# Fitting a helical minibinder to an AsnC/Lrp ligand-binding domain

An exposed β-sheet poses a mixed chemical problem. Its aromatic and aliphatic side chains offer surface to bury, while nearby charges and backbone groups need polar partners if they give up their water. The target here, a transcription regulator AsnC/Lrp ligand binding domain-containing protein, presented such a surface to an 81-residue helical minibinder.

Target sequence, possibly a single domain of the protein: MAVGFVLITTSPGREIEVREEVSKFETVVGQWIVFGMHDLFVKIEADDESELTRCIIQDIRNIPGISETRTLIGAEI

Starting binder: SSPEKTGVAFAPFILVLRGEMSMEEANKAMARGMRAAREEPEKYSEFLRELDEVETFEEAERVIEKHPEVFEELVREMRNQ

This is the structural model for those sequences.
């Protein structure tokens, strides 16, 4: 099992939309509004680092309304 | 976003991964860390910029090992101020 964190910056006016879309993925185990209303911190869990990376690229980064992402991939548990 | 913002966001979550901080504490710690970084940019900016560049936990640990006193001071600010 691998853990990752994604810091998401949303486009103004699209914060709720992005939070709703993020919550739909089973890999997303937590999300928090941070710094201000335009930033979302997301914790993800997957079977391994390859699957974690796939979820970030194929699921999260494809959500409309995201202006920037930054990722930290953790060690397997 | 700025390197300081990203580095400040990642630092407390390293502690969460180590089992040393809860997620709720980490969220509060980010605000305290950002304040510290803004008040003393010369102390923190290089460390936070390097943390911004990492993609894995192992890379983050290496940045911390390179800047142990700066990390320790940032953690202190994040937990108790």
């Amino acid at each position: 099992m691998a853990v990752g964190f994604v810091l998401i910056t949303t486009s103004p006016g699209r914060e709720i939309e992005v939070r709703e879309e993020v919550s739909k993925f089973e890999t997303v185990v937590g999300q928090w509004i941070v710094f201000g209303m335009h930033d979302l911190f997301v914790k993800i869990e997957a079977d391994d680092e390859s699957e974690l990376t796939r979820c970030i690229i194929q699921d999260i980064r494809n959500i409309p309304g995201i202006s920037e992402t930054r990722t930290l991939i953790g060690a397997e548990i | 976003s700025s390197p300081e913002k990203t580095g400040v966001a990642f630092a407390p979550f390293i502690l969460v991964l180590r089992g040393e901080m809860s997620m709720e504490e980490a969220n509060k710690a980010m605000a305290r860390g950002m304040r510290a970084a803004r008040e003393e940019p010369e102390k923190y900016s290089e460390f936070l910029r390097e943390l911004d560049e990492v993609e894995t936990f192992e890379e983050a640990e290496r940045v911390i090992e390179k800047h142990p006193e700066v990390f320790e001071e940032l953690v202190r600010e994040m937990r108790n101020q």

However plausible they seem, all structures and binding effects described here were computed, not measured.

In the starting model, the binder's first helix lay across the sheet. Binder K5 formed a salt bridge with target D39 and joined V8 and A9 against target F35, while binder F10, F13 and L17 covered a patch including target V3, F5, F41 and L72. The second helix brought M23 to target F5 and W32, and M30 to target V34 and F35. Farther along, binder D52, V54, E55 and F57 made backbone hydrogen bonds to target R70 and I73.

Each variant was built from the best design so far, called the reference, and compared with it.

## The first helix against the sheet

What happened to predicted binding with T6Y+F10D+N27L was that it went down. Binder T6 had rested against target R70, and binder F10 against target F41, R70, T71 and L72, while binder N27 was peripheral. The variant could not be placed reliably. Burying an aspartate where a ring had been was a plausible cost, though the substitutions were not tested separately.

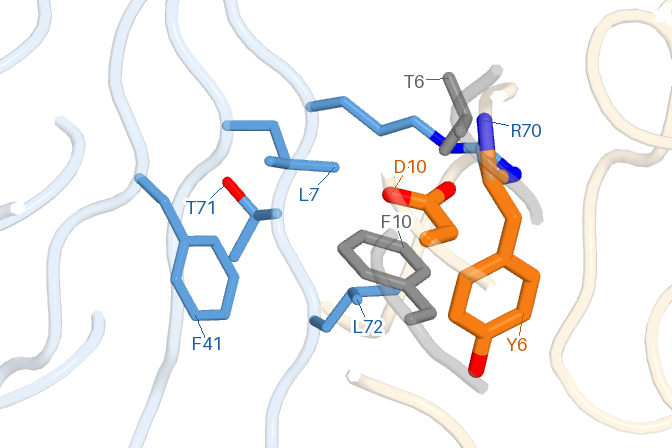
F10D and T6Y near target F41, R70 and L72, with old side chains in gray, new ones in orange and target residues in blue. Dashes in these pictures mark polar contacts in a single prediction; the text follows the consensus of the predictions, so the two can differ.

With S1Y+A9T+L17R, modelled binding weakened. Binder S1 had made a backbone hydrogen bond to target E68, A9 had met target F35, and L17 had covered target V3 and F5. No dependable complex emerged, but a charged arginine may have suited that last, nonpolar pair poorly.

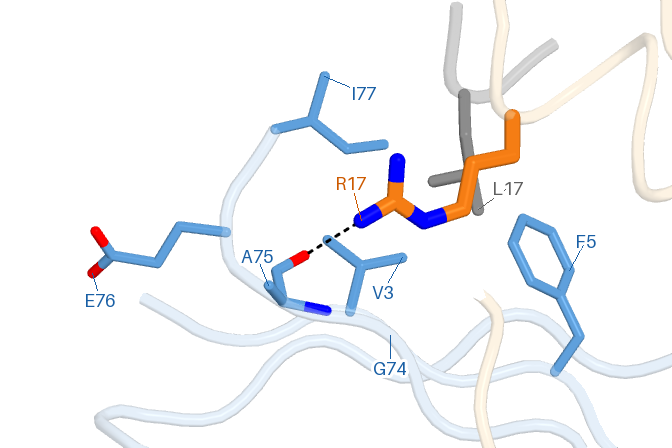
Binder L17R with target V3, F5 and the stretch from G74 to I77.

On this prediction, A9P+L17R+M23T made binding weaker. The binding mode was uncertain, and each substitution offered a possible cause. Proline could have distorted the first helix beside target F35, arginine again replaced a nonpolar contact, and threonine lacked the reach of binder M23 toward target F5 and W32.

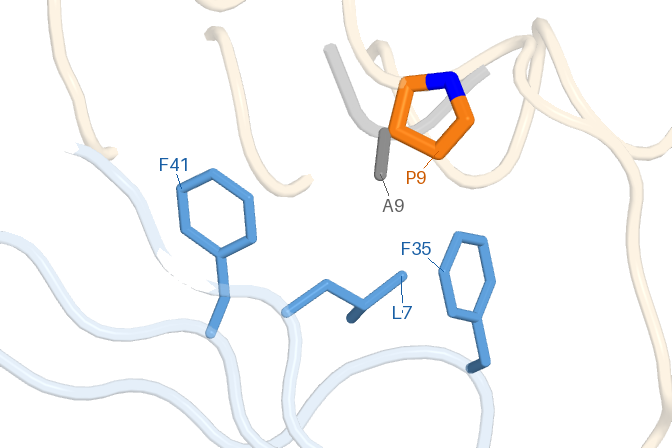
Binder A9P, overlaid on the earlier pose, near target L7, F35 and F41.

## The strand around target I73

The N27S+F57I+L74F change helped predicted binding. Binder I57 kept the backbone hydrogen bond that F57 had made with target I73 and added packing against target L72, I73 and G74. Binder S27 only grazed the target, and position 74 had no lasting contact before or after. Elsewhere, binder K5 gained contact with target L7, and binder M23 and M30 with target F41. A closer fit of the branched isoleucine along the strand seemed the likeliest explanation, although it was not isolated. All three substitutions entered the reference.

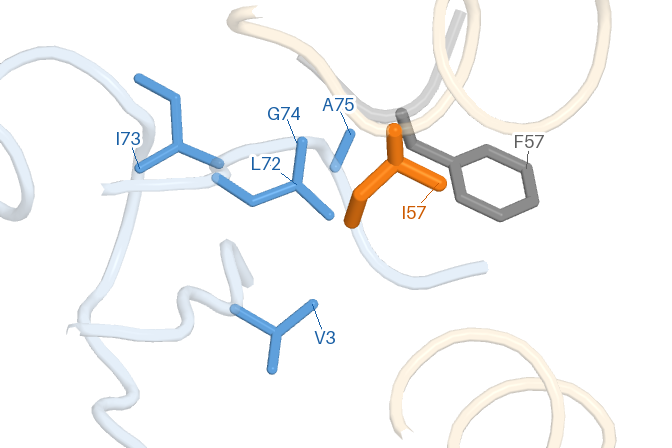
Binder F57I beside target V3, L72, I73, G74 and A75.

## The aromatic face and its rim

K5H+S27M+T56I was best thought of as a large downgrade to predicted binding. Binder K5 had lain against target L7 and F35 while pairing with target D39, whereas binder S27 and T56 made only glancing contacts. The variant had no trustworthy pose. Histidine, shorter than lysine and mostly uncharged, probably could not maintain the salt bridge.

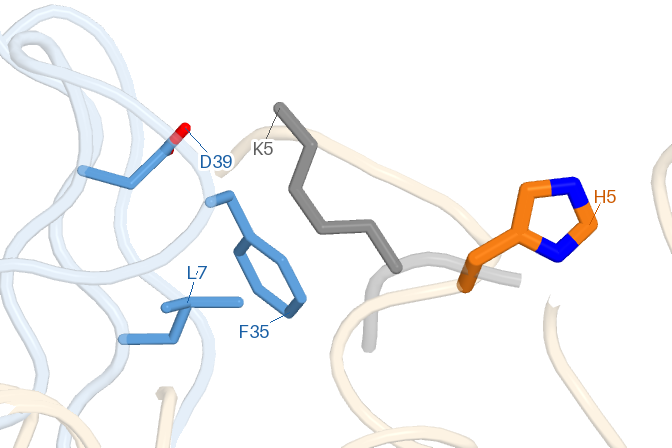
Binder K5H, overlaid on the earlier pose, with target L7, F35 and D39.

What happened to computed binding with V8Y+F10I+E24Q was that it fell steeply. In this reference, binder V8 touched target F35, F10 leaned on target L72, and E24 skimmed target W32. Tyrosine may have been too bulky at position 8, but without a settled complex the loss could not be assigned to any one substitution.

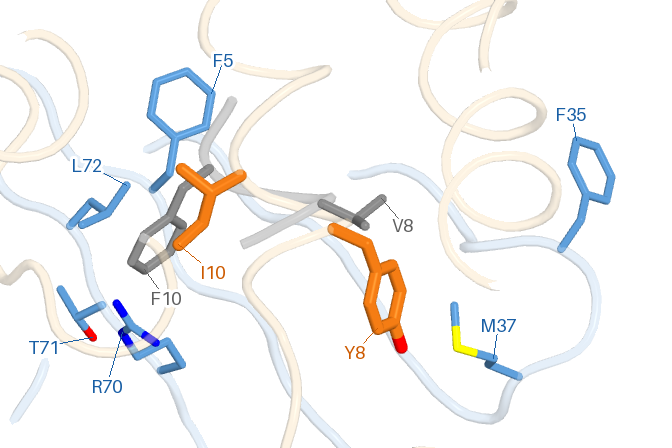
Binder F10I and V8Y with target F5, F35, M37 and L72.

With S1A+F13Y+S27T, predicted binding weakened greatly. Binder F13 had nestled against target F5 and F41, where tyrosine's hydroxyl might have lacked a partner. The model left the placement unresolved, so effects of binder position 1 near target E68, or position 27 near target W32, also remained possible.

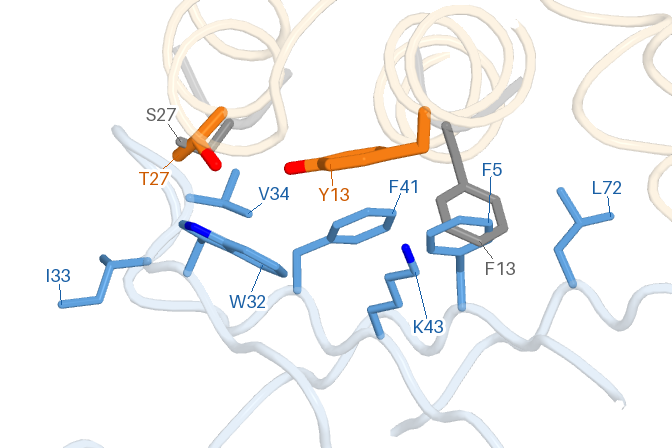
Binder F13Y and S27T among target F5, W32, V34 and F41.

On this prediction, S1E+I14T+T56E made binding much weaker, and no clear arrangement was found. Glutamate at binder position 1 may have been repelled by target E68, formerly its hydrogen-bond partner. Binder T56 had only brushed target L72 and I73. Binder I14 had no persistent target contact, so any effect there was presumably indirect.

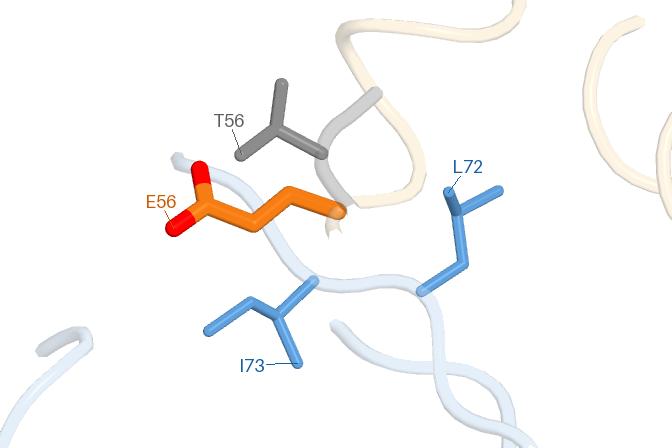
Binder T56E, overlaid on the earlier pose, beside target L72 and I73.

The F10L+E55R+I57F change badly hurt modelled binding. All three binder positions had engaged the target strand from L72 to G74, through packing, backbone hydrogen bonds or both. Restoring phenylalanine at 57 may have surrendered the isoleucine's packing, although the new complex was too uncertain to show it.

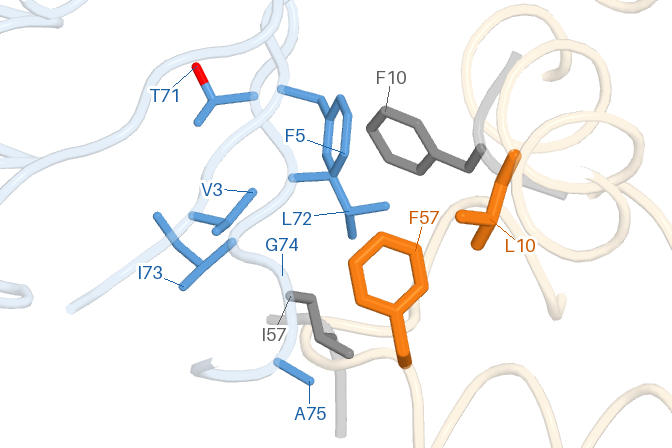
Binder I57F and F10L with target V3, F5 and T71 through A75.

S1A+K5Y+E24K amounted to a severe downgrade in predicted binding, with no reliable pose. Tyrosine could offer nonpolar surface to target L7 and F35, but no positive charge to target D39. This second replacement of binder K5 strengthened the case for the salt bridge, though the accompanying substitutions near target E68 and W32 could also have contributed.

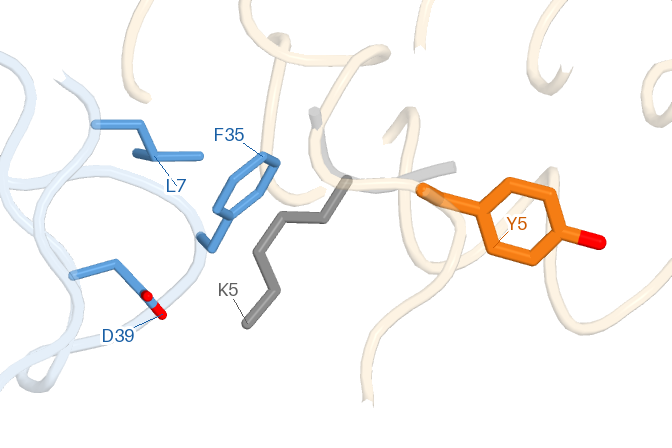
Binder K5Y near target L7, F35 and D39.

## The methionines of the second helix

What happened to expected binding with E24N+M30A+M34G was that it dropped sharply. Binder M30 had covered target V34, F35 and F41, with binder M34 also against target F35 and E24 at the margin. No convincing complex remained. Alanine and glycine probably left the patch uncovered, and glycine may also have loosened the helix.

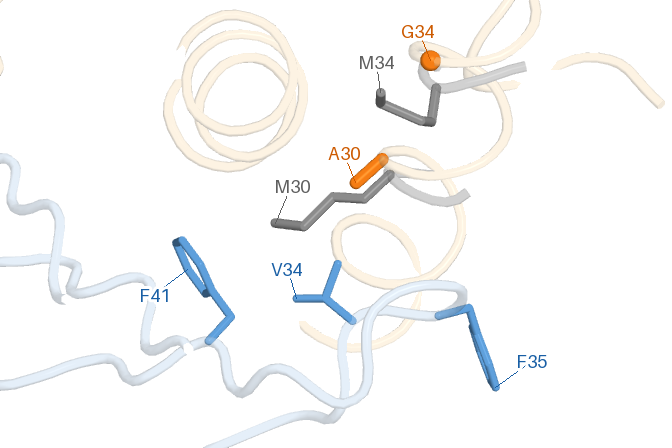
Binder M30A and M34G opposite target V34, F35 and F41.

With M23S+D52E+E55R, computed binding became far weaker and the pose indeterminate. Serine was probably too small and polar to replace binder M23 against target W32 and F41. The other substitutions could have disturbed the salt bridge from binder D52 to target R70, or the backbone pairing of binder E55 with target I73.

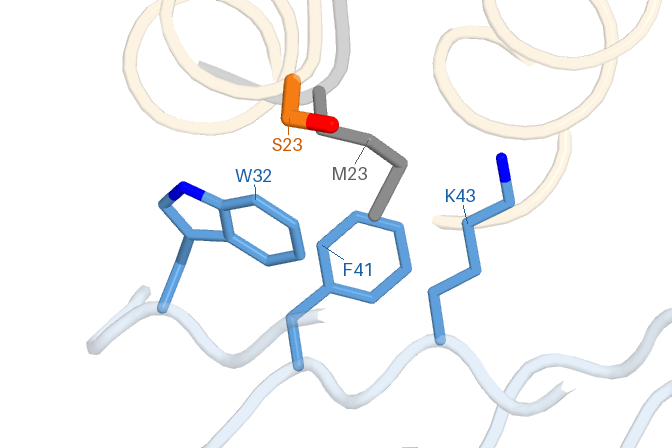
Binder M23S, overlaid on the earlier pose, with target W32, F41 and K43.

## Around target R70 and L72

On this prediction, F10R+P12A+E73S made binding stronger. Binder R10 kept the contact with target L72 and added a hydrogen bond to the backbone of target T71, although it sat near the like charge of target R70. Binder M23 regained target F5, while binder K5 lost target L7 and binder E55 lost its bond to target I73.

These mixed contacts did not clearly explain the gain. Binder positions 12 and 73 had no consistent contact with the target, but replacing a proline with alanine may have steadied the first helix. The variant became the reference.

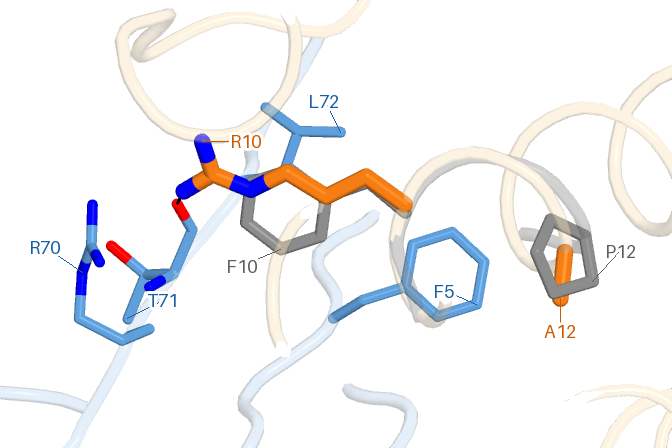
Binder F10R and P12A with target F5, R70, T71 and L72.

The R10I+D52A+V54A change helped predicted binding greatly. Binder I10 gave up the hydrogen bond to target T71 but packed against target F5 and L72, and it removed the positive charge beside target R70. Binder A52 lost the salt bridge to R70 while keeping its backbone hydrogen bond, and A54 made only light contacts. Binder A9 moved from target F35 to F5 and F41, binder F13 exchanged target L72 for G4, and binder M23 lost target F5.

Less repulsion and a better-seated first helix were plausible reasons. Isoleucine at 10 had also appeared in the much poorer V8Y+F10I+E24Q variant, so it was no guarantee of improvement by itself. All three substitutions were carried forward.

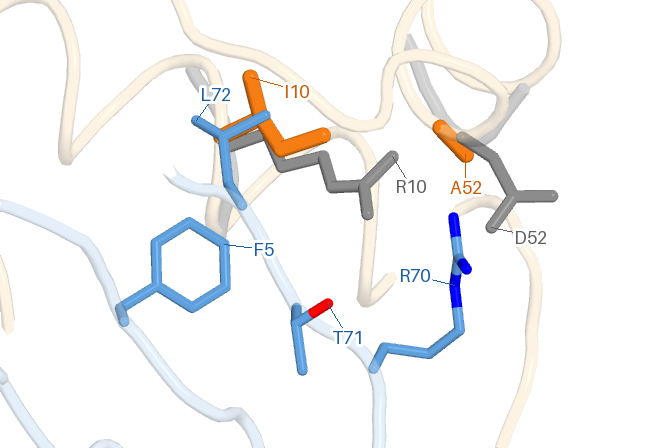
Binder R10I and D52A near target F5, R70, T71 and L72.

E53K+E55R+I57F was best read as a major downgrade to modelled binding. The backbone bond from binder position 55 to target I73, present again in the reference, survived, as did the one from position 57. Binder K53 even added a backbone bond to target R70. However, F57 lost the packing against target L72, I73 and G74. Binder A9 and I10 also lost their aromatic partners, although binder F13 regained target L72. Backbone pairing apparently could not compensate for poorer packing, and the added positive charge may have cost something too.

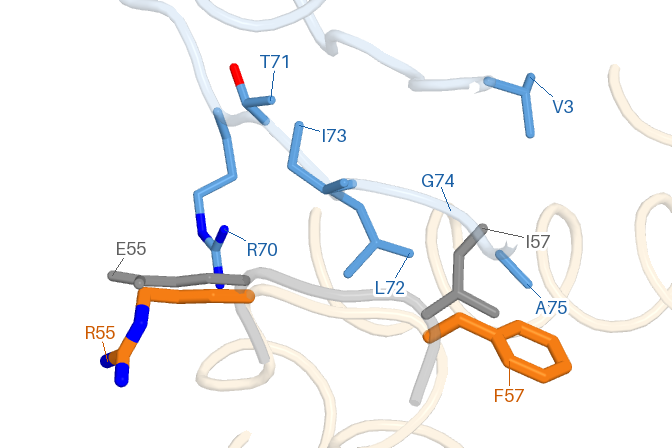
Binder I57F and E55R with target V3 and R70 through A75.

## Across the helical face

What happened to predicted binding with S1N+M23V+A52Y was that it declined steeply. Binder N1 gained a hydrogen bond to target T9, and Y52 kept the backbone bond to target R70. Binder V23 still met target W32 and F41 but no longer reached K43, while binder A9 lost target F41. Valine's shorter reach may have mattered, but these modest changes did not fully explain so large a loss.

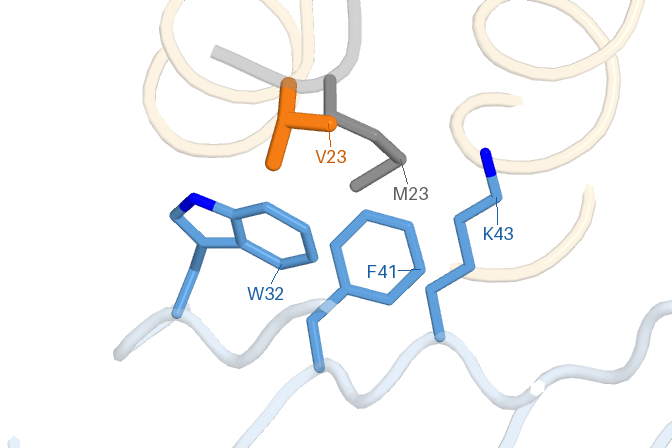
Binder M23V beside target W32, F41 and K43.

With T6Q+M34L+T56I, computed binding weakened drastically, leaving no credible placement. Binder T6 had contacted target R70, M34 had contacted target F35, and T56 had lightly touched target L72 and I73. Branched leucine may have fitted less well than flexible methionine, but the old contacts singled out no cause.

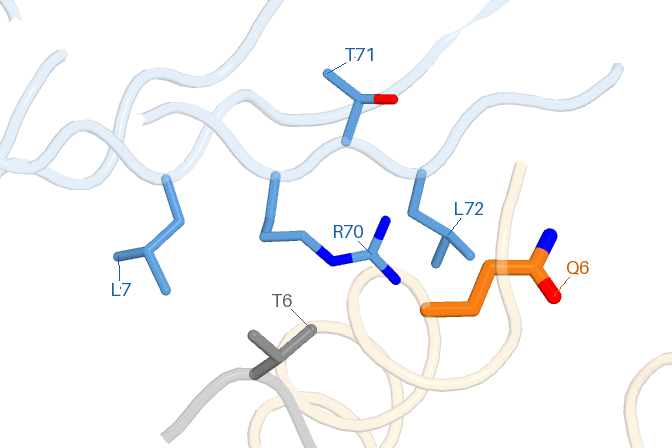
Binder T6Q, overlaid on the earlier pose, near target L7, R70, T71 and L72.

On this prediction, A9E+L17D+A60L made binding far weaker, and the complex was again poorly defined. Binder A9 had sat against target F5 and F41, where a larger, charged glutamate would probably be hard to bury. Binder L17 and A60 had only grazed target V3 and L72, respectively, though new charge or bulk there could have disturbed the binder's own fold.

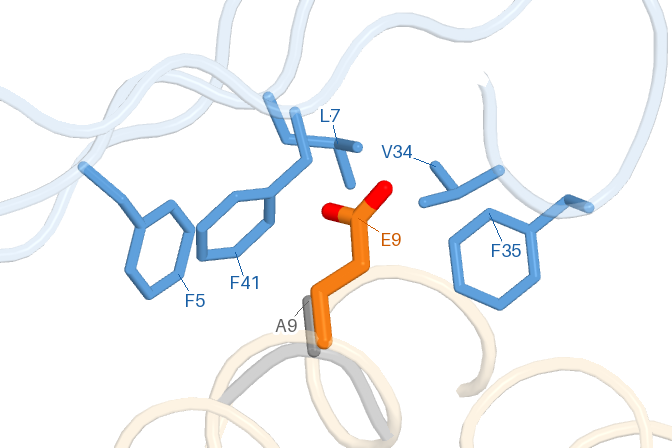
Binder A9E, overlaid on the earlier pose, among target F5, L7, F35 and F41.

## The interface as a whole

The best design was the one produced by R10I+D52A+V54A. Relative to the start it carried F10I+P12A+N27S+D52A+V54A+F57I+E73S+L74F, and it was predicted to bind far better, through a confidently modelled interface.

Final binder: SSPEKTGVAIAAFILVLRGEMSMEEASKAMARGMRAAREEPEKYSEFLRELAEAETIEEAERVIEKHPEVFESFVREMRNQ

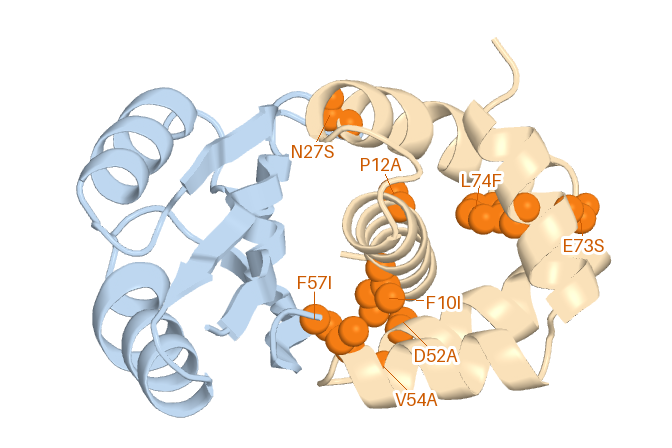
The final complex, with the target in pale blue, the binder in pale orange and side chains that differ from the start as orange spheres.

The predictions favored closely fitted nonpolar cover for the target's sheet. On the binder's first helix, this meant a small A9 and an aromatic F13 against target F5 and F41, with an aliphatic I10 spanning target F5 and L72. On the second, it meant long, flexible methionines at 23, 30 and 34 over target W32, V34, F35 and F41. At the rim, they favored a compact V8 against target F35 and a lysine at binder position 5 to pair with target D39.

Along the target strand from R70 to G74, the favored design combined backbone hydrogen bonds from binder positions 52, 55 and 57 with a branched aliphatic side chain at 57. It needed no salt bridge to target R70.

Because substitutions always came in groups, each preference remained an inference. With that limit, the predictions argued against acidic residues at binder positions 9 and 10, charge at 17, proline in the first helix, shortened methionines, loss of the charge at 5, and phenylalanine in place of isoleucine at 57.